Designing an antibody Fv against a Streptomyces acyl carrier protein

The starting design is an antibody Fv that sits against a largely helical face of an acyl carrier protein from Streptomyces.

Target sequence: MIVGLIQDRIPGISAERPLSGETDLWDSGMDSLSSVSVIVAVEEEYDVEFPDELLTREVFSSAAAIAAAVRTLL

Starting design: VH: EVQLQQSGPELVKPGASVKISCKASGYTFTNYIMHWVKQSHGKSLEWVGYTMSDENFTGYNQKFKSKATLTLDNSSRTAYMELRSLTSEDSAVYYCVRTDYTRGTYKPIYWGQGTTLTVSS VL: DIKMTQSPSSMYASLGERVTITCKASQGILGFLSWFQQKPGKSPKTLIYRASNLLDGVPSRFSGSGSGQDYSLTISSLEYEDMGIYYCLQSLSTPDTFGAGTKLELK

Here is the predicted structure of the unmutated complex.
């Protein structure tokens, strides 16, 4: 589950502020280091490799946006 | 092997709605994407949209966003496409297409048998 | 939307002949292209995904190749059961879009 993969990797997300599909990840404290952690976790879970064209701020803005990109790669 | 069984043919009047079902049987992975495809009168194919089973993420071809509603019932292994405000332009064969995914590169893809919709005044 | 231009629209071929069908995308699609076969009165059957990966149960005489905008499906030695219509589909950019099809008939 994409939400579960992100929950532990973003500083501003916690049990007190749980992640939804539409939660903006950059506004929640994702940065360049945590975004790489999220990318690797998603690639490993779904056994996909994001092309450079999909490694964008917009694709990684929310769990729903990441899910849309994963659908493309599956 | 997974098989997709779609609901039977529909003959409906303009302005009505119809709900087409697509049920998976046999061994299935729990993680999948269900797509819907429209085939108009033995020719052009158009992608309608998808539902991803994980968290029910749904995406639409904008052309169909006001026409179709895609839903998924994981407990019954059934996907649904509701088409509303039907016109003769909606007459087509509609397919569900399921992509199962797991860890690894294996990606089984299954097509339903199709549901013929005829909208006739 | 990405336009898929498929050619030829139809062709005749003899048993044992090598057959090649092409699809050209209006922009690069990074190999996110699938090939389907549809026989008369039947639902489509996926043959190849990600440009070159054969699905299980698809005969090895089928192969796919290409990159960028240009993709092809090859049948190395045509068999009677290969008659039908072949479609390509790009899945990189929403909405997913299909080619118009290539009808393959026995000569």
């Amino acid at each position: 589950m994409i939400v579960g993969l992100i929950q532990d990797r973003i500083p501003g997300i916690s049990a007190e502020r749980p992640l939804s599909g539409e939660t903006d990840l950059w506004d929640s404290g994702m940065d360049s280091l945590s975004s790489v952690s999220v990318i690797v976790a998603v690639e490993e879970e779904y056994d996909v490799e994001f092309p450079d064209e999909l490694l964008t701020r917009e694709v990684f803005s929310s769990a729903a946006a990441i899910a849309a990109a994963v659908r493309t790669l599956l | 092997e997974v098989q997709l069984q779609q609901s039977g043919p529909e003959l409906v009047k303009p302005g009505a709605s119809v709900k087409i079902s697509c049920k998976a049987s046999g061994y299935t992975f729990t993680n999948y994407i269900m797509h819907w495809v429209k085939q108009s009168h033995g020719k052009s194919l158009e992608w309608v949209g998808y539902t991803m089973s994980d968290e029910n993420f749904t995406g639409y071809n904008q052309k169909f966003k006001s026409k179709a509603t895609l839903t998924l019932d994981n407990s019954s292994r059934t996907a649904y496409m509701e088409l509303r405000s039907l016109t003769s332009e909606d007459s087509a064969v509609y397919y569900c297409v399921r992509t199962d995914y797991t860890r690894g590169t294996y990606k089984p893809i299954y097509w339903g048998q199709g549901t013929t919709l005829t909208v006739s005044s | 939307d990405i336009k898929m231009t498929q050619s030829p629209s139809s062709m005749y071929a003899s048993l044992g002949e090598r057959v090649t069908i092409t699809c050209k995308a209006s922009q690069g699609i990074l190999g996110f292209l699938s090939w389907f076969q549809q026989k008369p009165g039947k639902s489509p059957k996926t043959l190849i995904y990600r440009a070159s990966n054969l699905l299980d149960g698809v005969p090895s005489r089928f192969s796919g190749s290409g990159s960028g905008q240009d993709y092809s499906l090859t049948i190395s030695s045509l068999e009677y059961e290969d008659m039908g219509i072949y479609y390509c589909l790009q899945s990189l950019s929403t909405p997913d879009t299909f080619g118009a099809g290539t009808k393959l008939e026995l000569k």

Every structure here is predicted, and every outcome is computed from those structures rather than measured. H: and L: mark the binder's heavy and light chains, and unprefixed residues belong to the target. Numbering is sequential along each chain.

Arg71 lies against H:Ile33, H:Trp47 and H:Tyr50, with a hydrogen bond to L:Thr94 and a salt bridge to L:Asp96. CDR-H2 covers the target's N-terminus, Tyr46 and a patch of alanines, while CDR-H3 reaches Tyr46, Asp47 and Leu74. CDR-L1 rests on Pro51, Glu53 and Leu73. Each variant is built on the best design so far, called the reference, and compared with it.

1. Problem: What happens when H:E55D shortens an acidic side chain in CDR-H2? Solution: The predicted effect is positive, and this variant becomes the reference. Glutamate touches Met1 and Val3 and hydrogen-bonds to the Val3 backbone; aspartate keeps Met1 and bonds to the Ile2 backbone instead. Elsewhere, H:Phe57 gains Val3, H:Arg103 meets Asp47, and L:Ser91 forms a backbone hydrogen bond to Thr72. The shorter acid may let the Fv settle more snugly.

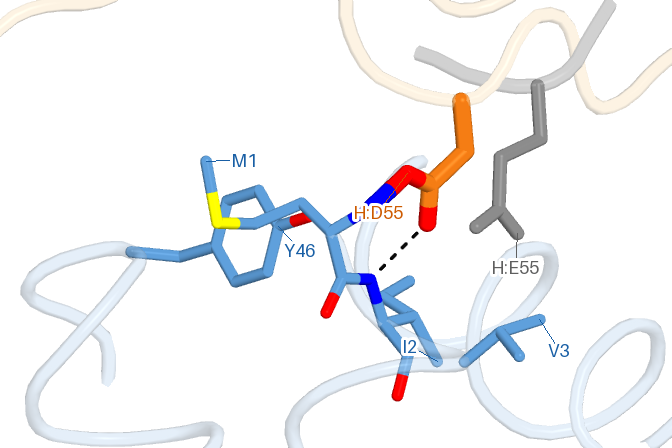
H:E55D beside Met1, Ile2, Val3 and Tyr46, with the old side chain gray, the new one orange and target residues blue. Throughout, dashed lines are the polar contacts of just the one model drawn; the description keeps to bonds found in a majority of the models.

2. Problem: How does the design respond to H:Y50H, H:K107S and L:L92G? Solution: The predicted effect is strongly negative, so the reference stays. In the reference, H:Tyr50 lies against Arg71, H:Lys107 touches Leu74 and bonds to its backbone, and L:Leu92 grazes Leu54 and Thr72. The variant cannot be placed reliably, so its contacts are unknown. Shrinking all three side chains plausibly removes too much support.

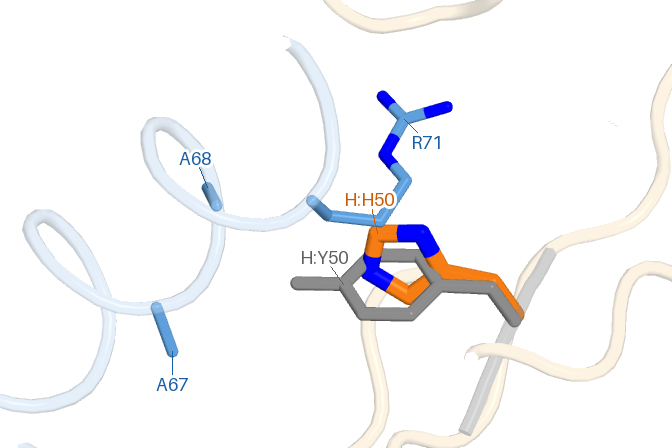
H:Y50H near Ala67, Ala68 and Arg71, with the variant laid onto the earlier design's pose.

3. Problem: What follows from H:I33L, H:D55E and H:K107H? Solution: The predicted effect is neutral, and none is kept. H:Leu33 touches Arg71 and Leu74 as isoleucine does. H:Glu55 retains the Ile2 backbone bond and adds one to Tyr46, but H:His107 lets go of Leu74, and L:Ser91 loses its bond to Thr72. Gains and losses may cancel.

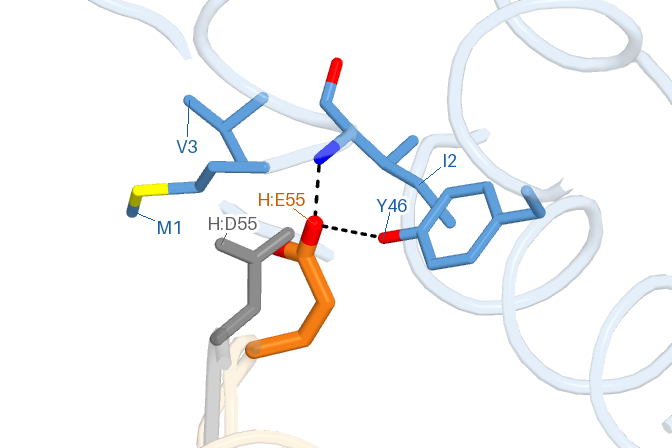
H:D55E with Met1, Ile2, Val3 and Tyr46.

4. Problem: Where do H:N56G, H:F57I and L:S91T take the design? Solution: Their predicted effect is negative, leaving the reference in place. Beforehand, H:Asn56 has no stable partner, H:Phe57 spans Ile2, Val3, Gly21, Ala63, Ala64 and Ala67, and L:Ser91 bonds to Thr72. No dependable pose emerges afterwards, so contacts cannot explain the result. Glycine might make CDR-H2 too flexible.

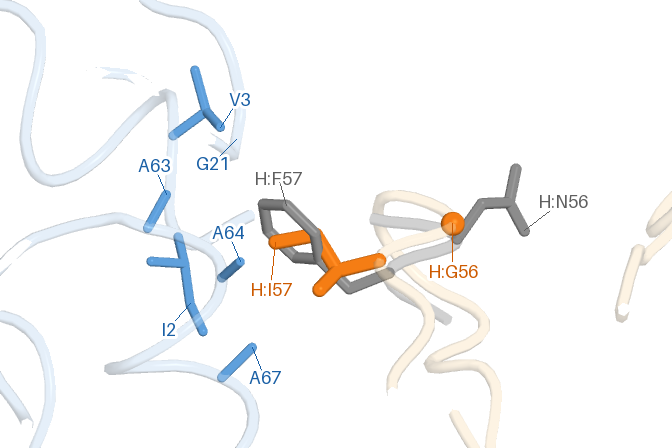
H:F57I and H:N56G with Ile2, Val3, Gly21, Ala63, Ala64 and Ala67.

5. Problem: What if H:F57I comes with H:H35D and H:D54E instead? Solution: This time the predicted effect is positive, and all three carry forward. In CDR-H1, H:Asp35 turns histidine's simple contact with Arg71 into a salt bridge, a plausible source of the gain. H:Ile57 covers less than phenylalanine, keeping Ile2 and Ala67. H:Glu54 keeps Met1 but loses the Tyr46 bond and approaches the like charge of Glu45. No mutation can be credited alone.

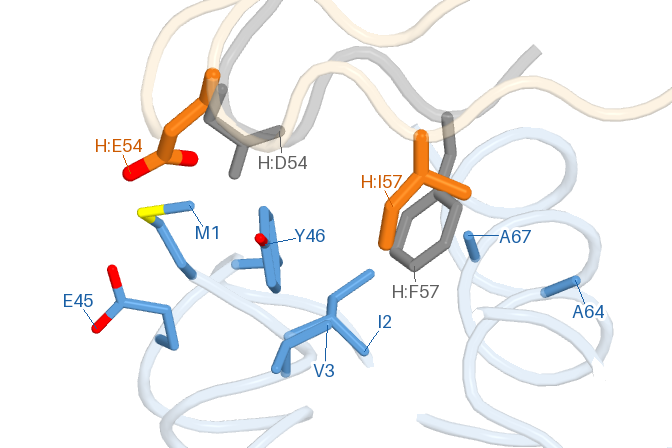
H:F57I and H:D54E with Met1, Ile2, Glu45, Tyr46 and Ala67.

6. Problem: What do H:Y101L, L:L30N and L:D96N do together? Solution: They have a strongly negative predicted effect and are dropped. H:Leu101 keeps Leu74 and adds Tyr46, and L:Asn30 adds a hydrogen bond to its existing partner, Glu53. L:Asn96, however, reduces the Arg71 salt bridge to a hydrogen bond. Losing that charge pairing is the likeliest cost, although it is not tested separately.

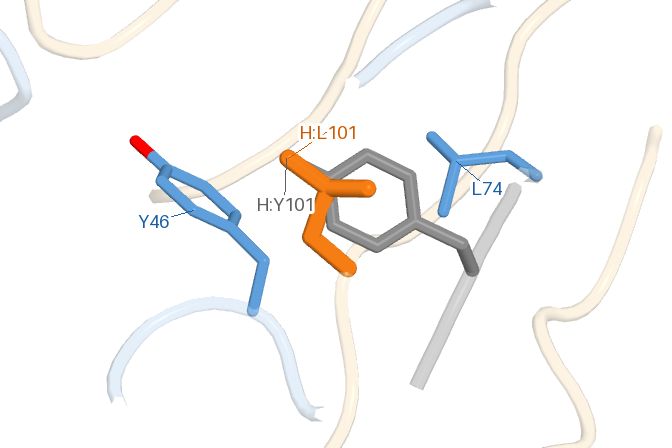
H:Y101L beside Tyr46 and Leu74.

7. Problem: H:Y50F and H:Y106F each remove a hydroxyl, and L:S91T adds a methyl; what results? Solution: A positive predicted effect makes this the new reference. H:Phe50 gives up tyrosine's bond to the Ala68 backbone and lies across Ala67 and Ala68 as well as Arg71. A nonpolar ring may suit those alanine methyl groups better. Neither residue at H:106 holds a lasting contact, and L:Thr91 preserves the backbone bond to Thr72.

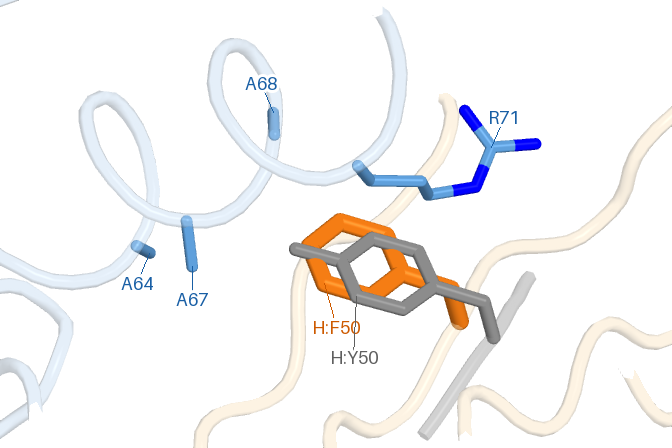
H:Y50F with Ala64, Ala67, Ala68 and Arg71.

8. Problem: How do H:I33F, H:G59A and H:R103K fare? Solution: The predicted effect is positive, and the reference takes on all three. H:Phe33 reaches Leu74 as well as Arg71, whereas isoleucine here touches only the arginine. H:Ala59 brushes Ala64, which glycine does not. H:Lys103 keeps arginine's Asp47 contact and Glu44 backbone bond and adds Glu45. Fuller packing may explain the shared gain.

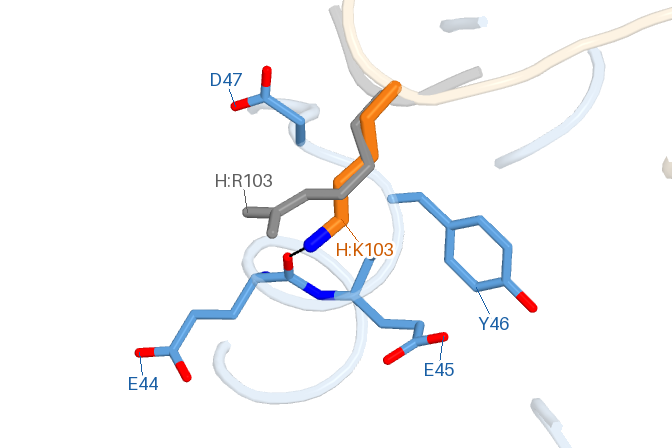
H:R103K with Glu44, Glu45, Tyr46 and Asp47.

9. Problem: What comes of changing CDR-H2 with H:F50Y, H:D55G and H:I57F? Solution: The reference stands, as the predicted effect is strongly negative. H:Tyr50 keeps Arg71 but loses Ala67 and Ala68. H:Gly55 forfeits aspartate's contacts, including bonds to the Ile2 and Val3 backbone, and H:Phe57 trades Val3 for Gly21. A framework salt bridge from H:Lys65 to Glu22 also disappears. The loop seems to loosen on both the N-terminus and the helix.

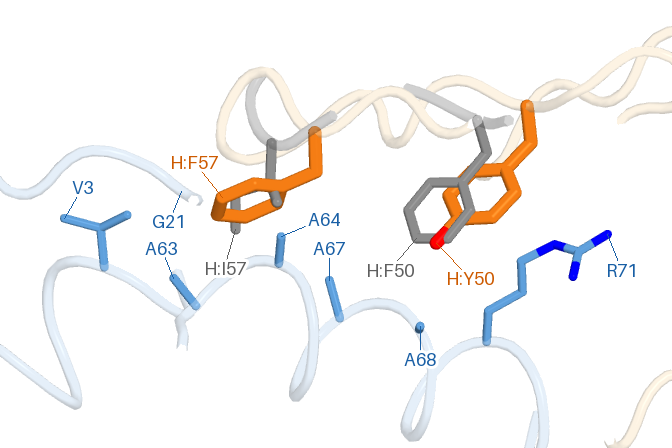
H:I57F and H:F50Y with Val3, Gly21, Ala67, Ala68 and Arg71.

10. Problem: What is the effect of the smaller side chains in H:F50V, H:K103N and L:F32L? Solution: It is predicted to be strongly negative, and the variant is set aside. H:Val50 touches only Arg71, H:Asn103 loses Glu44, Glu45 and Asp47, and L:Leu32 keeps Thr72 but not Leu73. H:Ile57 also slips off Ile2, Val3 and Ala64. The aliphatic replacements probably cannot cover what the two rings do.

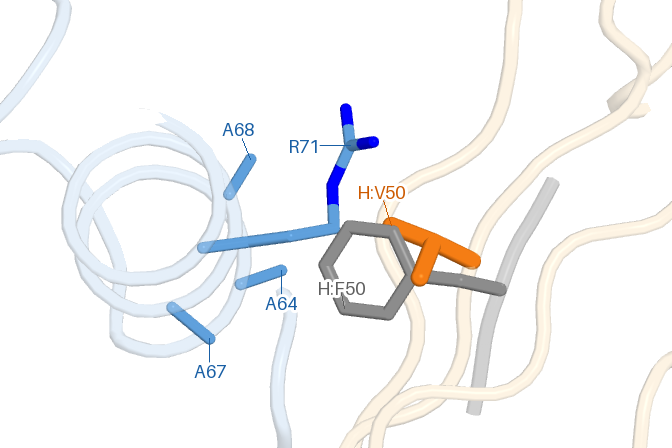
H:F50V with Ala64, Ala67, Ala68 and Arg71.

11. Problem: What should we expect from H:E54S, H:I57Y and L:T94K? Solution: The predicted effect is strongly negative, and none survives. In the reference, H:Glu54 engages Met1 and Tyr46, H:Ile57 links Ile2 and Val3 to the alanine patch, and L:Thr94 skims Ala68. The pose now shifts, and no replacement finds a steady partner. Tyrosine may fit the patch poorly, or lysine may be unwelcome near Arg71.

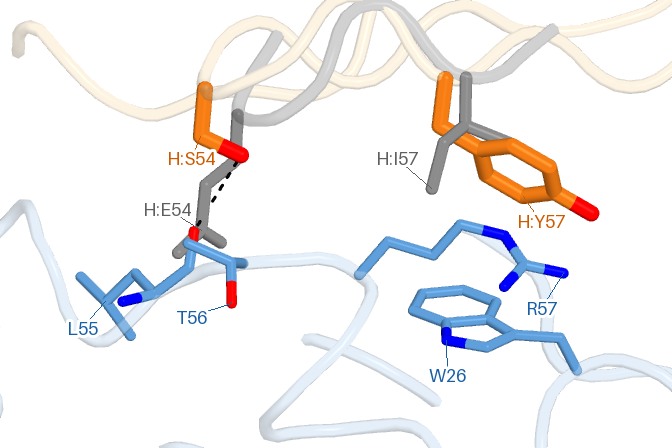
H:I57Y and H:E54S with Trp26, Leu55, Thr56 and Arg57, the old binder laid onto the new pose.

12. Problem: What does H:E54S do alone? Solution: Its predicted effect is negative, so glutamate stays. H:Glu54 rests on Met1 and Tyr46 and hydrogen-bonds to the latter, while serine scarcely reaches either. That reach apparently outweighs any repulsion from Glu45. The larger loss in the previous variant suggests that its other mutations add a cost.

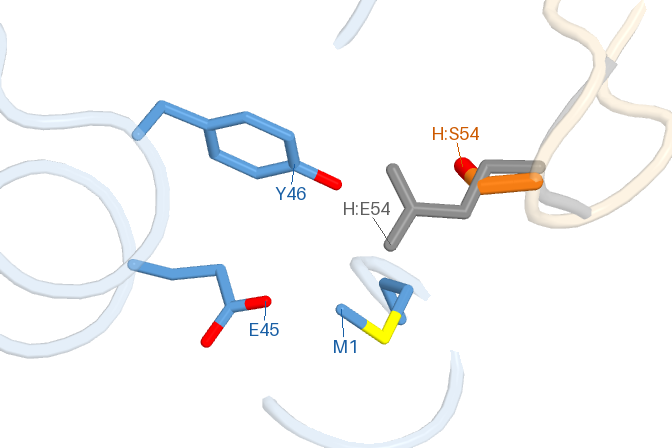
H:E54S with Met1, Glu45 and Tyr46.

13. Problem: What happens when H:F33I, H:D35H and H:K103R restore starting residues? Solution: A strongly negative predicted effect leaves the reference unchanged. H:Ile33 keeps Arg71 but loses Leu74, H:His35 touches Arg71 without the salt bridge, and H:Arg103 holds none of lysine's contacts. This fits the idea that Arg71 favors both opposite charge and close packing, though the mutations are not separated.

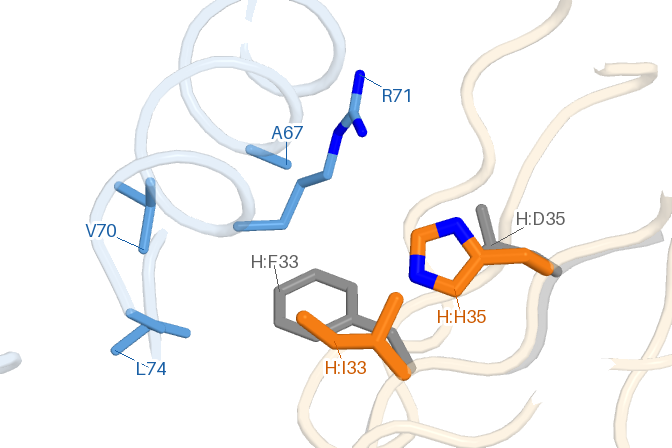
H:F33I and H:D35H with Ala67, Val70, Arg71 and Leu74.

14. Problem: How does the interface take H:F50I, H:A59N and L:T91L? Solution: The predicted effect is strongly negative, and all are discarded. H:Ile50 loses Ala67 and Ala68. L:Leu91 loses the Thr72 bond and only grazes Arg71 and Thr72. H:Asn59 goes beyond alanine's faint contact, touching Ala64 and Ala68 and bonding to the Ala64 backbone, but this apparently cannot offset the losses.

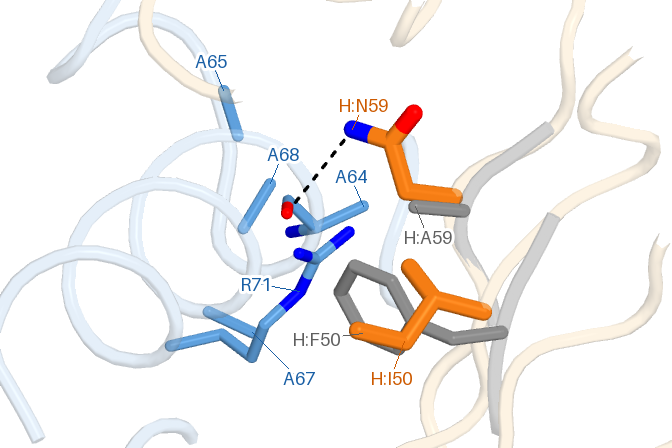
H:F50I and H:A59N with Ala64, Ala67, Ala68 and Arg71.

15. Problem: What does reversing a charge in CDR-L2 with L:R50D do? Solution: The predicted effect is neutral, and the reference keeps arginine. L:Arg50 hydrogen-bonds to the Leu73 backbone, whereas aspartate makes no lasting contact. That bond therefore seems to contribute little.

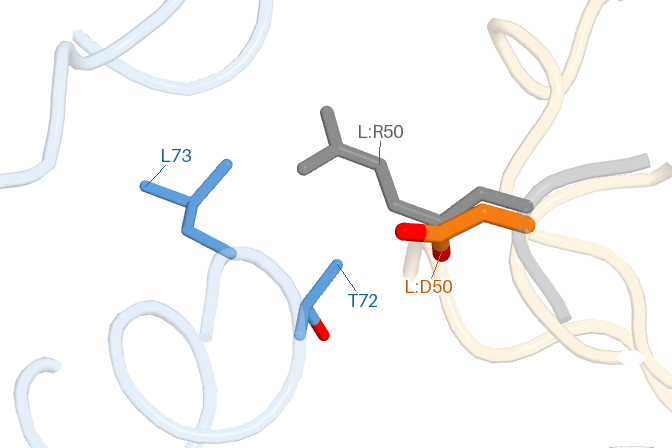
L:R50D beside Thr72 and Leu73.

16. Problem: What follows when H:K103A trims a CDR-H3 side chain facing acidic residues? Solution: The predicted effect is negligible, and the mutation is not adopted. Alanine keeps Asp47 but loses Glu45 and the Glu44 backbone bond, while H:Asp55 gains contact with Ile2. Lysine forms no salt bridge here, which may be why its charge is dispensable.

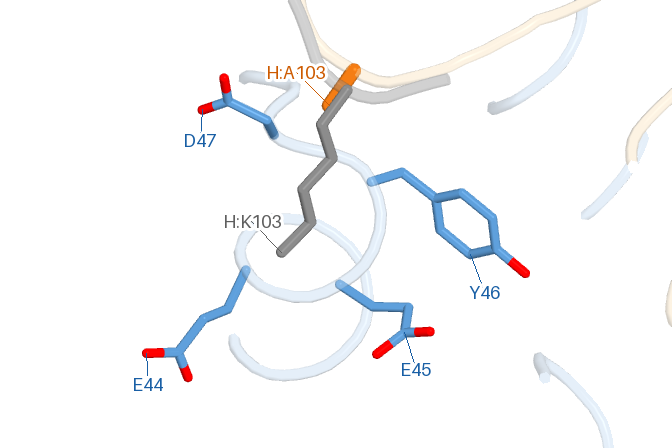
H:K103A with Glu44, Glu45, Tyr46 and Asp47.

The best design overall is variant 8, with a confidently modelled interface and predicted binding far better than the start. It carries H:I33F, H:H35D, H:Y50F, H:D54E, H:E55D, H:F57I, H:G59A, H:R103K, H:Y106F and L:S91T.

Final design: VH: EVQLQQSGPELVKPGASVKISCKASGYTFTNYFMDWVKQSHGKSLEWVGFTMSEDNITAYNQKFKSKATLTLDNSSRTAYMELRSLTSEDSAVYYCVRTDYTKGTFKPIYWGQGTTLTVSS VL: DIKMTQSPSSMYASLGERVTITCKASQGILGFLSWFQQKPGKSPKTLIYRASNLLDGVPSRFSGSGSGQDYSLTISSLEYEDMGIYYCLQTLSTPDTFGAGTKLELK

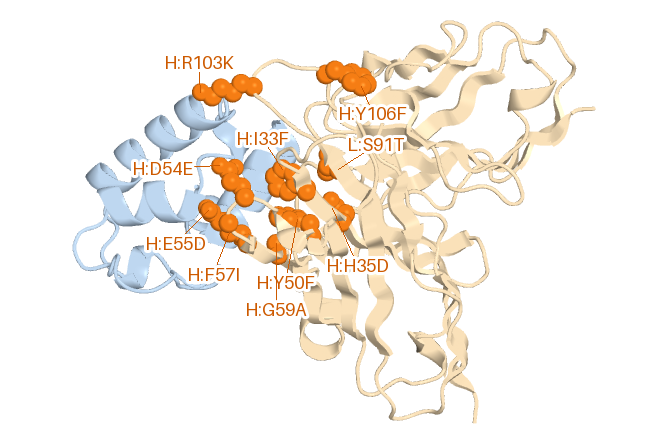
The whole final complex, with the target pale blue, the binder pale orange and side chains that differ from the start as orange spheres.

What, then, does this target want? The predictions favor enclosing Arg71 with acids at H:35 and L:96 and with phenylalanines at H:33 and H:50, whose rings extend to Leu74 and to Ala67 and Ala68, respectively. They also favor isoleucine at H:57, between the N-terminus and the alanine patch, and a ring at L:32 against Leu73. These preferences are inferred from combined mutations.

Single mutations give firmer evidence that side-chain length matters in CDR-H2. The predictions prefer a short aspartate at H:55 for the N-terminal backbone, and glutamate over serine at H:54 to reach Met1 and Tyr46. The positive charges at L:50 and H:103 each appear optional. The changes to avoid, by these predictions, are neutralizing the acids around Arg71, replacing the H:50 ring with an aliphatic side chain, and cutting H:54 or H:55 back until they no longer reach the target.